# Reading a nanobody interface, side chain by side chain

The target is an Arm DNA-binding domain-containing protein from Aliarcobacter butzleri.

Target sequence: MASINILKDIQIKQAKPKDKNYSFNDGGGLRLKVTPGGNKIWEFYYTFNGKRRETTFKSYPIVTLENARIKRDEFLDLLAKGIDPISKNKEIKQEQLIDAQGMFLNVANE

Starting nanobody: QVQLVESGGGLVQAEGSLRLSCLVSGDTFFFLQMGWYRQAPGKQREFVARIRLAGTTEYADSVRGRFTISKDNSKKTLYLQMGSLQPEDTAVYYCRLVSDPTYWGQGTQVTVSS

Predicted starting complex, target first:
Amino acid sequence: MASINILKDIQIKQAKPKDKNYSFNDGGGLRLKVTPGGNKIWEFYYTFNGKRRETTFKSYPIVTLENARIKRDEFLDLLAKGIDPISKNKEIKQEQLIDAQGMFLNVANE
Amino acid sequence: QVQLVESGGGLVQAEGSLRLSCLVSGDTFFFLQMGWYRQAPGKQREFVARIRLAGTTEYADSVRGRFTISKDNSKKTLYLQMGSLQPEDTAVYYCRLVSDPTYWGQGTQVTVSS
């Protein structure tokens, strides 16, 4: 039985770079990678249709522990429904691009 | 960047109805979650309703069957249809849009008189 929400915010703040990348697990596929340059990068690991997949959620502290967990939990919900989170993320990015174009047209009409 | 404009609050008699709107402007209308929270005087802010990324809706037990969350992508608006309103529904209602970062509206007052 895998634990979830394992990390504490203070562990992240106090994490120091080492000679190589290392990672902390938060559970449910969410990890925080610490690079030798001191970057702290959220990663999400999962299996879909028998294949191991991974994606990033961007960097701490721009993405907080709370928000990284929300992203993980939404992606876990997608997986439970048979939806690949990477594919869904591509759809969202395409819709965001369409919204930006529509927003420009709406401002022009005012 | 994203900006929120909430509207539709007001004074209504018990058993009445209101529709709250949250107009979203900026780069996107697509979020990880979209939802409504409320805060009554002297109480903590509480969850009311949300639309999850997969499209399903969730409701607090206290509003299930009376409130309906929905959205209209073409109008870039999140809605909360509130029916069978009771005095205990009196609160400031906030829309919340989860992204990086999370966005909150400034709130709209709903007052239900007996």
């Amino acid at each position: 039985m895998a634990s979830i929400n394992i990390l504490k915010d203070i562990q992240i703040k106090q994490a120091k770079p080492k000679d190589k990348n290392y990672s902390f697990n938060d559970g449910g596929g969410l990890r925080l990678k610490v690079t030798p340059g001191g970057n702290k990068i959220w990663e999400f690991y999962y299996t879909f249709n028998g294949k191991r997949r991974e994606t990033t959620f961007k960097s701490y502290p721009i993405v907080t522990l709370e928000n990284a967990r929300i992203k993980r939990d939404e992606f876990l919900d997608l997986l439970a429904k048979g939806i690949d989170p990477i594919s869904k993320n591509k759809e969202i990015k395409q819709e965001q691009l369409i919204d930006a174009q529509g927003m420009f047209l709406n401002v022009a009409n005012e | 960047q994203v900006q929120l404009v909430e509207s539709g609050g007001g004074l209504v008699q018990a058993e009445g109805s209101l529709r709250l709107s949250c107009l979203v402007s900026g780069d996107t209308f697509f979020f990880l979650q979209m939802g409504w929270y409320r805060q009554a005087p002297g109480k903590q802010r509480e969850f009311v309703a949300r639309i999850r990324l997969a499209g399903t809706t969730e409701y607090a037990d206290s509003v299930r069957g009376r409130f309906t969350i929905s959205k209209d992508n073409s109008k870039k608006t999140l809605y909360l249809q509130m029916g069978s309103l009771q005095p205990e529904d009196t609160a400031v209602y906030y829309c919340r849009l989860v992204s990086d970062p999370t966005y909150w509206g400034q709130g709209t007052q709903v007052t239900v008189s007996s």

Residues are numbered sequentially along each chain, without an antibody numbering scheme. All structures and binding effects here come from computation, not from laboratory measurement.

The site is mostly helical. On the target, greasy Ile70, Phe75, Leu78 and Ile92 lie among charged residues such as Lys71, Glu74 and Asp77. All of the nanobody's binding loops reach it: CDR1, CDR2 and CDR3. Each trial changes the best design so far and is compared with it.

## Around the CDR2 loop

Should L53A be considered a gain-of-binding variant?

Prediction: No, it loses binding. The binder's Leu53 rests against the target's Glu74, Phe75, Leu78 and Ile92. Alanine keeps only the backbone hydrogen bond to Glu74, probably because it is too short to cover this patch. The nanobody also shifts position.

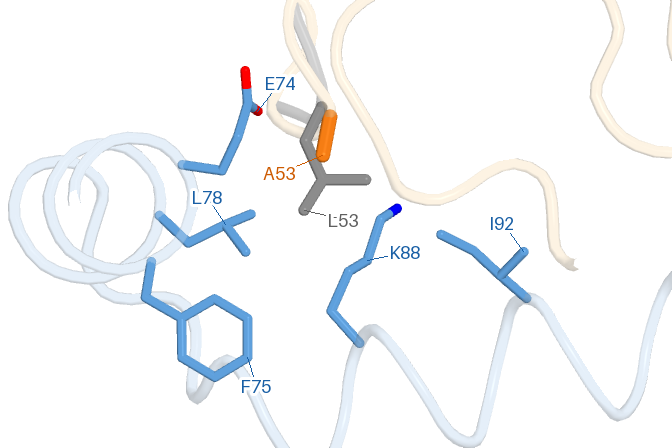
L53A with target Glu74, Phe75, Leu78 and Ile92, showing the old side chain in gray, the new one in orange and target residues in blue. Here and below, any dashes link polar atoms that lie close in one sampled model; only those that persist from model to model count as bonds in the text.

Is L53F at least as good as the best design so far?

Prediction: No, it falls short. The ring reaches the target's Leu78, Lys88 and Ile92 but gives up packing on Glu74 and Phe75, and the binder's Arg52 loses its salt bridge to target Asp77. Shape seems to matter as well as greasiness.

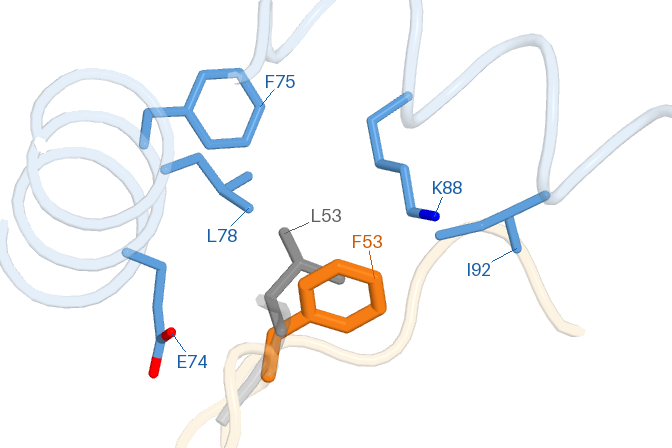
L53F with target Glu74, Phe75, Leu78, Lys88 and Ile92.

Does R52G/L53A/T102S retain, exceed or fall short of the current binding?

Prediction: It falls far short, with no reliable placement on the target. The changes remove Arg52's salt bridges to target Glu74 and Asp77, trim Leu53, and alter CDR3's Thr102, which hydrogen-bonds to target Asn67. Their separate costs are unknown.

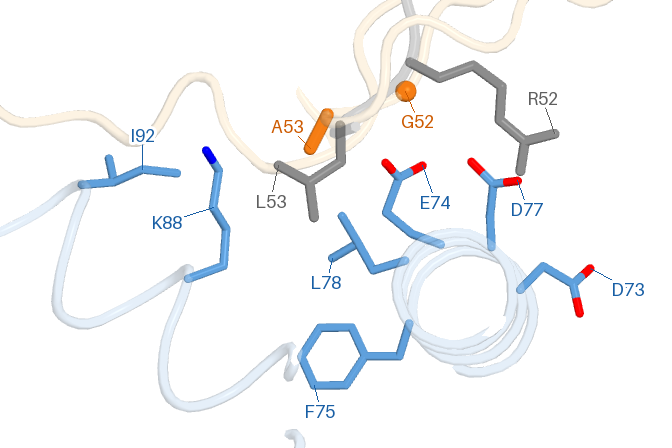
R52G and L53A with target Glu74, Phe75, Asp77 and Leu78.

Does binding survive R52T/T56I/D100N intact?

Prediction: No, it weakens greatly, and the complex becomes uncertain. The binder's Thr56 only grazes target Lys81, but Arg52 and CDR3's Asp100 form salt bridges, the latter to target Lys71. Neutralizing them together may be too much.

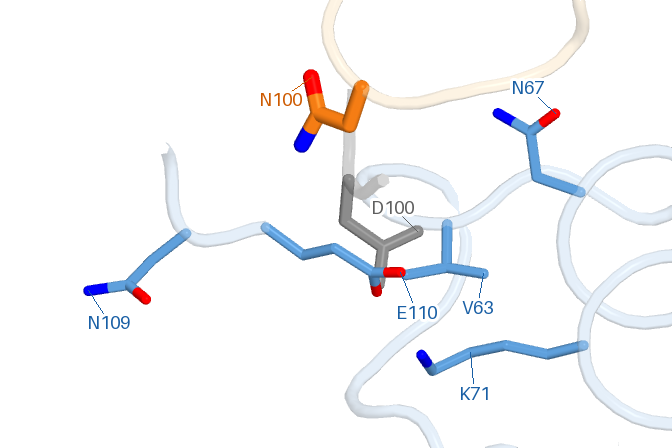
D100N with target Val63, Asn67 and Lys71.

Would G26L/F30D/L53Y make the binder worse or better?

Prediction: Much worse, with no trustworthy arrangement to inspect. In CDR1, Gly26 hardly meets the target, while Phe30 lies against target Glu95 and Gln96. Aspartate near that glutamate could be repelled, and tyrosine may fit position 53 poorly, as phenylalanine seems to.

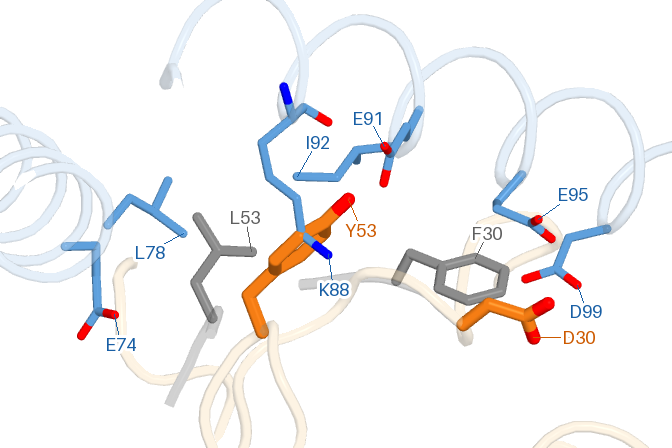
L53Y and F30D, laid onto the earlier design's pose, with target Glu74, Leu78, Ile92 and Glu95.

## CDR3 beside the target's Asn67

In which direction, if any, does P101D move binding?

Prediction: Sharply upward. Like the proline it replaces, the binder's Asp101 only brushes target Asn67, but neighboring Asp100 gains a backbone hydrogen bond to that residue. Removing proline's rigid ring may let the loop settle closer. P101D is carried forward.

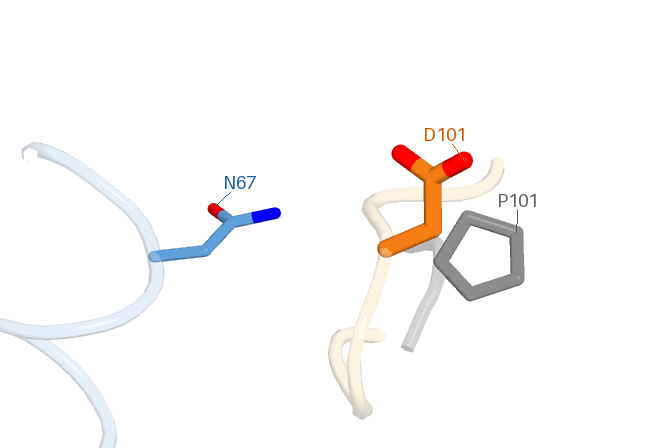
P101D with target Asn67.

## CDR1, CDR2 and the target's helices

Should F29G/F30L/F31V count as a gain-of-binding variant?

Prediction: Yes, it gains binding. The binder's Phe29 packs on target Lys93 and makes a backbone hydrogen bond to Gln96, which glycine merely skims. Leu30 keeps Phe30's contact with target Ile92 but not Asn89, and position 31 has no steady contact either way. These losses do not explain the gain, but all three changes are kept.

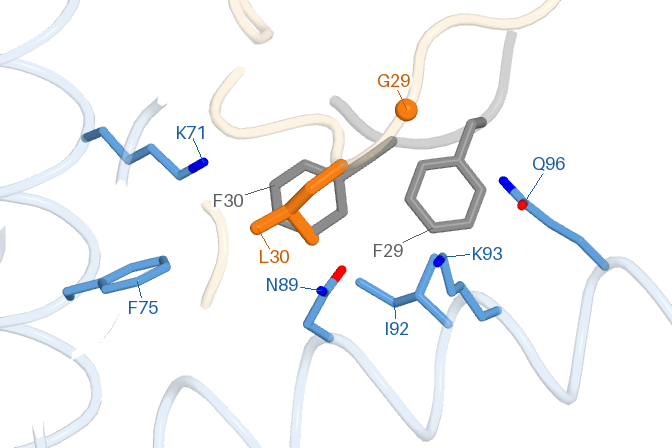
F29G and F30L with target Asn89, Ile92, Lys93 and Gln96.

Does L30W/R96L clear the bar set by the best design so far?

Prediction: No, it misses widely, and no dependable complex emerges. Tryptophan may be too bulky where Leu30 meets target Ile92. The binder's Arg96, in CDR3, scarcely touches target Ile70 but could help shape its loop.

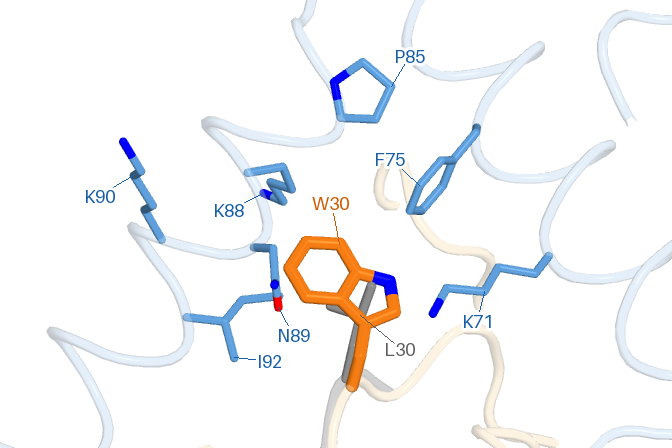
L30W, laid onto the earlier design's pose, with target Phe75, Asn89 and Ile92.

How does R52K/L53E compare: is binding retained, exceeded or reduced?

Prediction: Greatly reduced, and the nanobody shifts. Lys52 still touches target Glu74 but lacks arginine's salt bridge. Glu53 loses leucine's packing on target Phe75 and Leu78 and the backbone bond to Glu74. An acid probably suits this greasy, acid-edged patch badly, though its effect is not isolated.

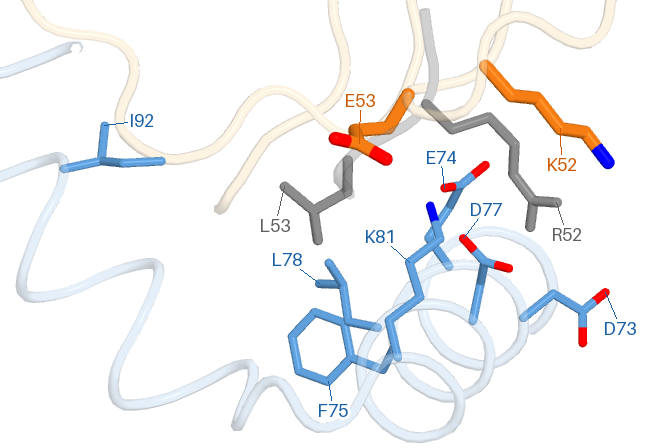
R52K and L53E with target Glu74, Phe75, Asp77 and Leu78.

Does binding come through M34E/S99N intact?

Prediction: Yes, and it improves. Neither position, in CDR1 and CDR3 respectively, touches the target steadily before or after. However, the binder's Gly29 gains a backbone hydrogen bond to target Gln96, and Leu32 gains packing on Glu74, suggesting an indirect effect on loop shape. Both changes are carried forward.

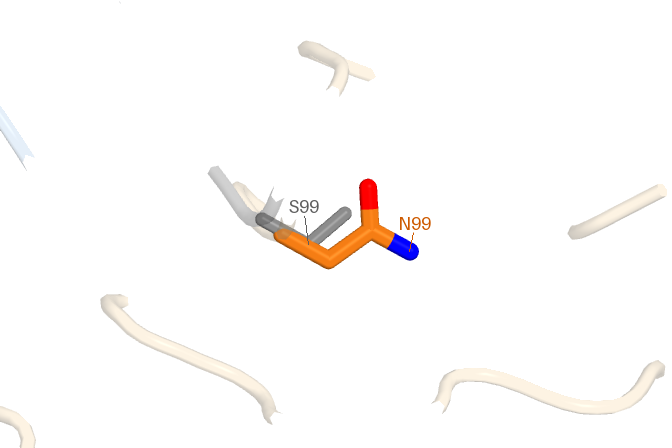
S99N, with no target residue close enough to draw.

Would L32W make for a worse binder or a better one?

Prediction: Worse. The binder's Leu32 sits against target Ile70, Lys71 and Glu74. Tryptophan adds Phe57 and Phe75 but leaves Ile70, while the binder's Leu30 loses target Phe75 and Asn89. The large ring seems to displace its neighbor.

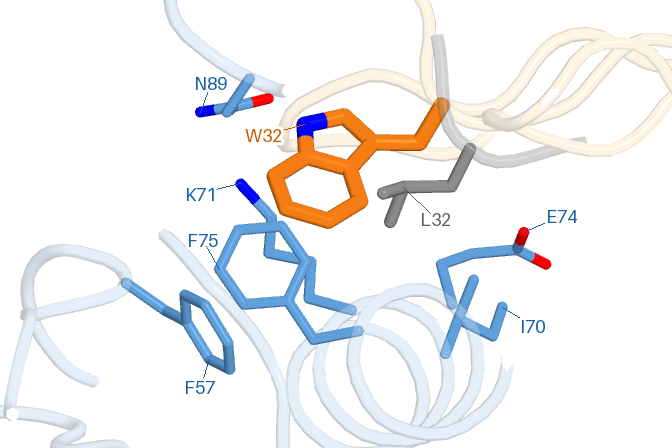
L32W with target Phe57, Ile70, Lys71, Glu74 and Phe75.

Which way, if at all, does binding go with L30Y/L32N?

Prediction: Steeply downward. Tyr30 keeps leucine's contacts with target Phe75, Asn89 and Ile92 and adds Lys71, but Asn32 holds only Lys71. Lost hydrophobic cover on target Ile70 is a plausible cause, though tyrosine may contribute.

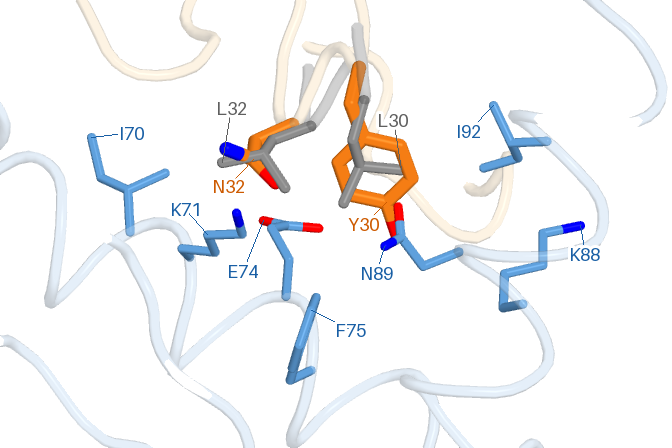
L30Y and L32N with target Ile70, Lys71, Phe75 and Ile92.

## Charged and polar positions across the site

Is D100Y a gain-of-binding variant?

Prediction: No, binding is about neutral. The binder's Asp100 forms salt bridges with target Lys58 and Lys71. Tyrosine loses them, but keeps the backbone bond to Asn67 and packing on Lys58 and Val63, and adds Ile62. Packing may compensate for charge. Asp100 stays.

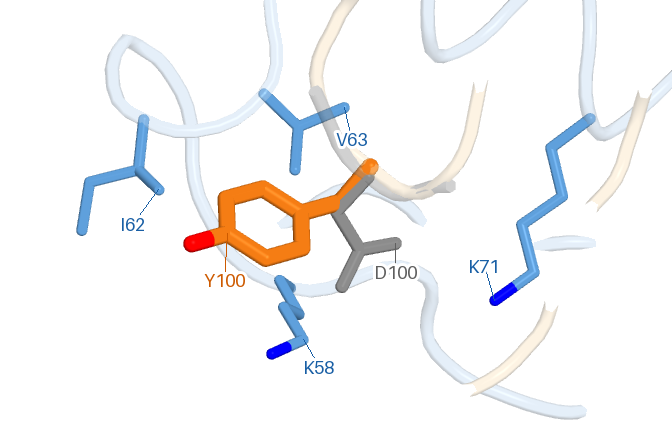
D100Y with target Lys58, Ile62, Val63 and Lys71.

Can L30E/L32R at least match the best design so far?

Prediction: No, it falls far below. Glu30 forms a salt bridge with target Lys93 but abandons Phe75, Asn89 and Ile92. Arg32 leaves target Ile70 and Glu74 and puts positive charge beside Lys71. The new bridge apparently cannot offset lost packing and likely repulsion.

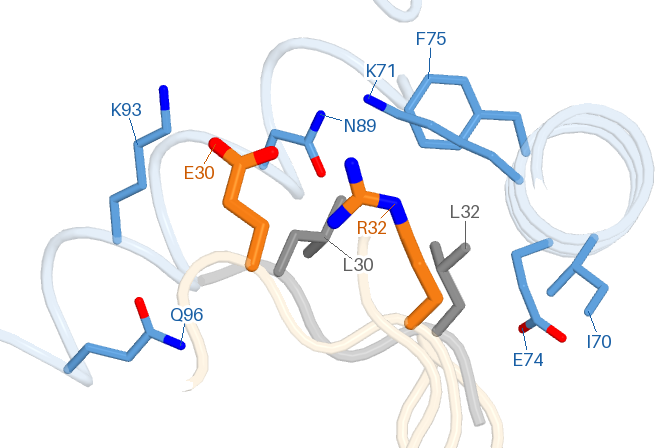
L30E and L32R with target Ile70, Lys71, Phe75 and Lys93.

Does R52Q/D101F retain, exceed or fall short of the current binding?

Prediction: It roughly retains it. Gln52 replaces arginine's salt bridges to target Glu74 and Asp77 with a hydrogen bond to Glu74, while Phe101 packs on target Ile62, which aspartate only brushes. Either arginine is dispensable here or the ring compensates. Neither change is kept.

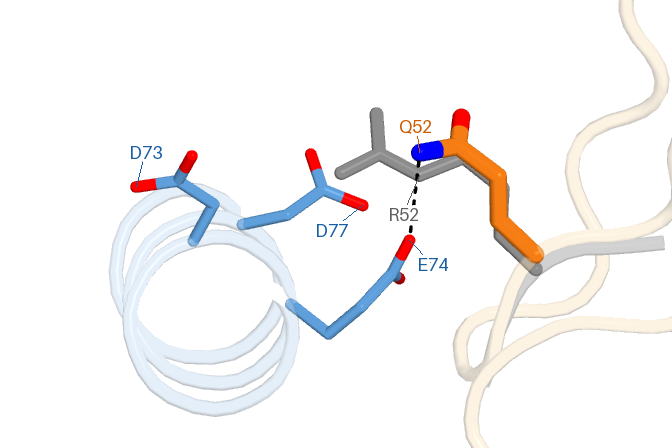
R52Q with target Asp73, Glu74 and Asp77.

Does E58D leave binding intact?

Prediction: Yes, essentially intact. This binder position in CDR2 has no lasting target contact with either acid, so shortening it probably matters little. Glu58 stays.

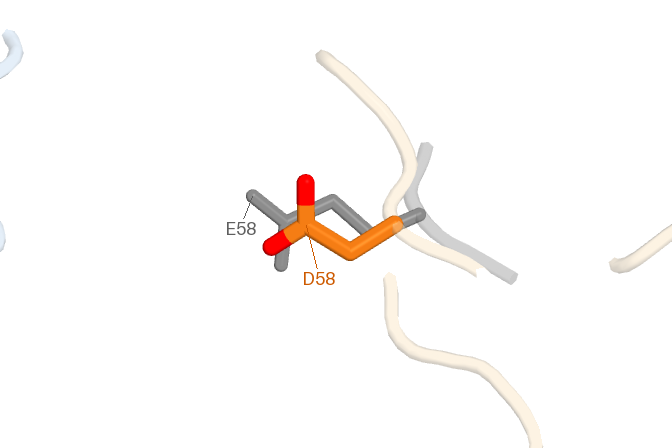
E58D, with no target residue close enough to draw.

Would L32I/Q33Y worsen binding or improve it?

Prediction: Worsen it greatly. Ile32 keeps target Ile70 and Lys71 but loses Glu74. Tyr33 loses glutamine's hydrogen bond to Glu74 and its packing there and on Ile70. The binder's Arg50 gains a salt bridge to target Glu74, apparently without making up the loss.

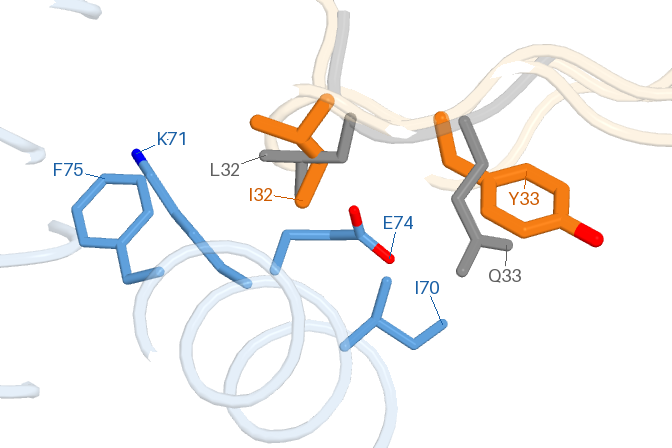
L32I and Q33Y with target Ile70, Lys71 and Glu74.

## What this target wants

The best design overall carries F29G/F30L/F31V/M34E/S99N/P101D. It has a confidently modelled interface and is predicted to bind far better than the starting nanobody.

Final sequence: QVQLVESGGGLVQAEGSLRLSCLVSGDTGLVLQEGWYRQAPGKQREFVARIRLAGTTEYADSVRGRFTISKDNSKKTLYLQMGSLQPEDTAVYYCRLVNDDTYWGQGTQVTVSS

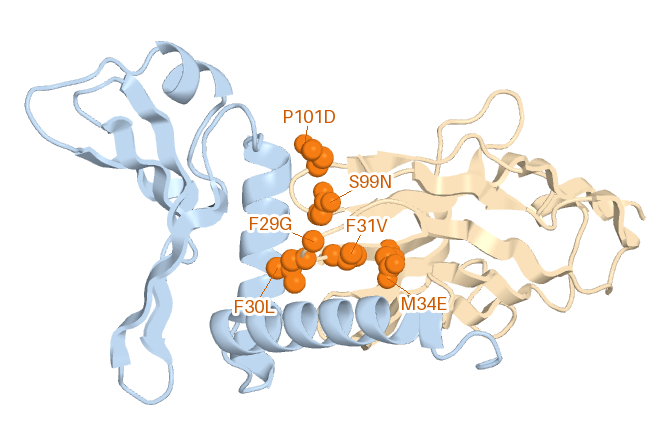
The final complex, with the target pale blue, the binder pale orange and side chains that differ from the start as orange spheres.

The predictions favor medium-sized hydrophobic side chains against the helices: binder Leu30 on target Phe75 and Ile92, Leu32 on Ile70 and Lys71, and Leu53 on Phe75 and Leu78. The evidence is cleanest at 32 and 53, where single substitutions lower predicted binding.

Around them, the predictions favor hydrogen-bonding partners for target Glu74, supplied by the binder's Gln33, Arg52 and the backbone of Leu53. Glutamine can serve at 52, at least alongside Phe101. In CDR3, they favor a backbone bond from position 100 to target Asn67, with aspartate or tyrosine at 100 and no proline at 101.

They argue against aromatic rings or charges in place of those leucines, shrinking Leu53, and disturbing several polar anchors at once. Every predicted gain involves positions with little or no direct contact, so residues that shape the loops deserve attention too.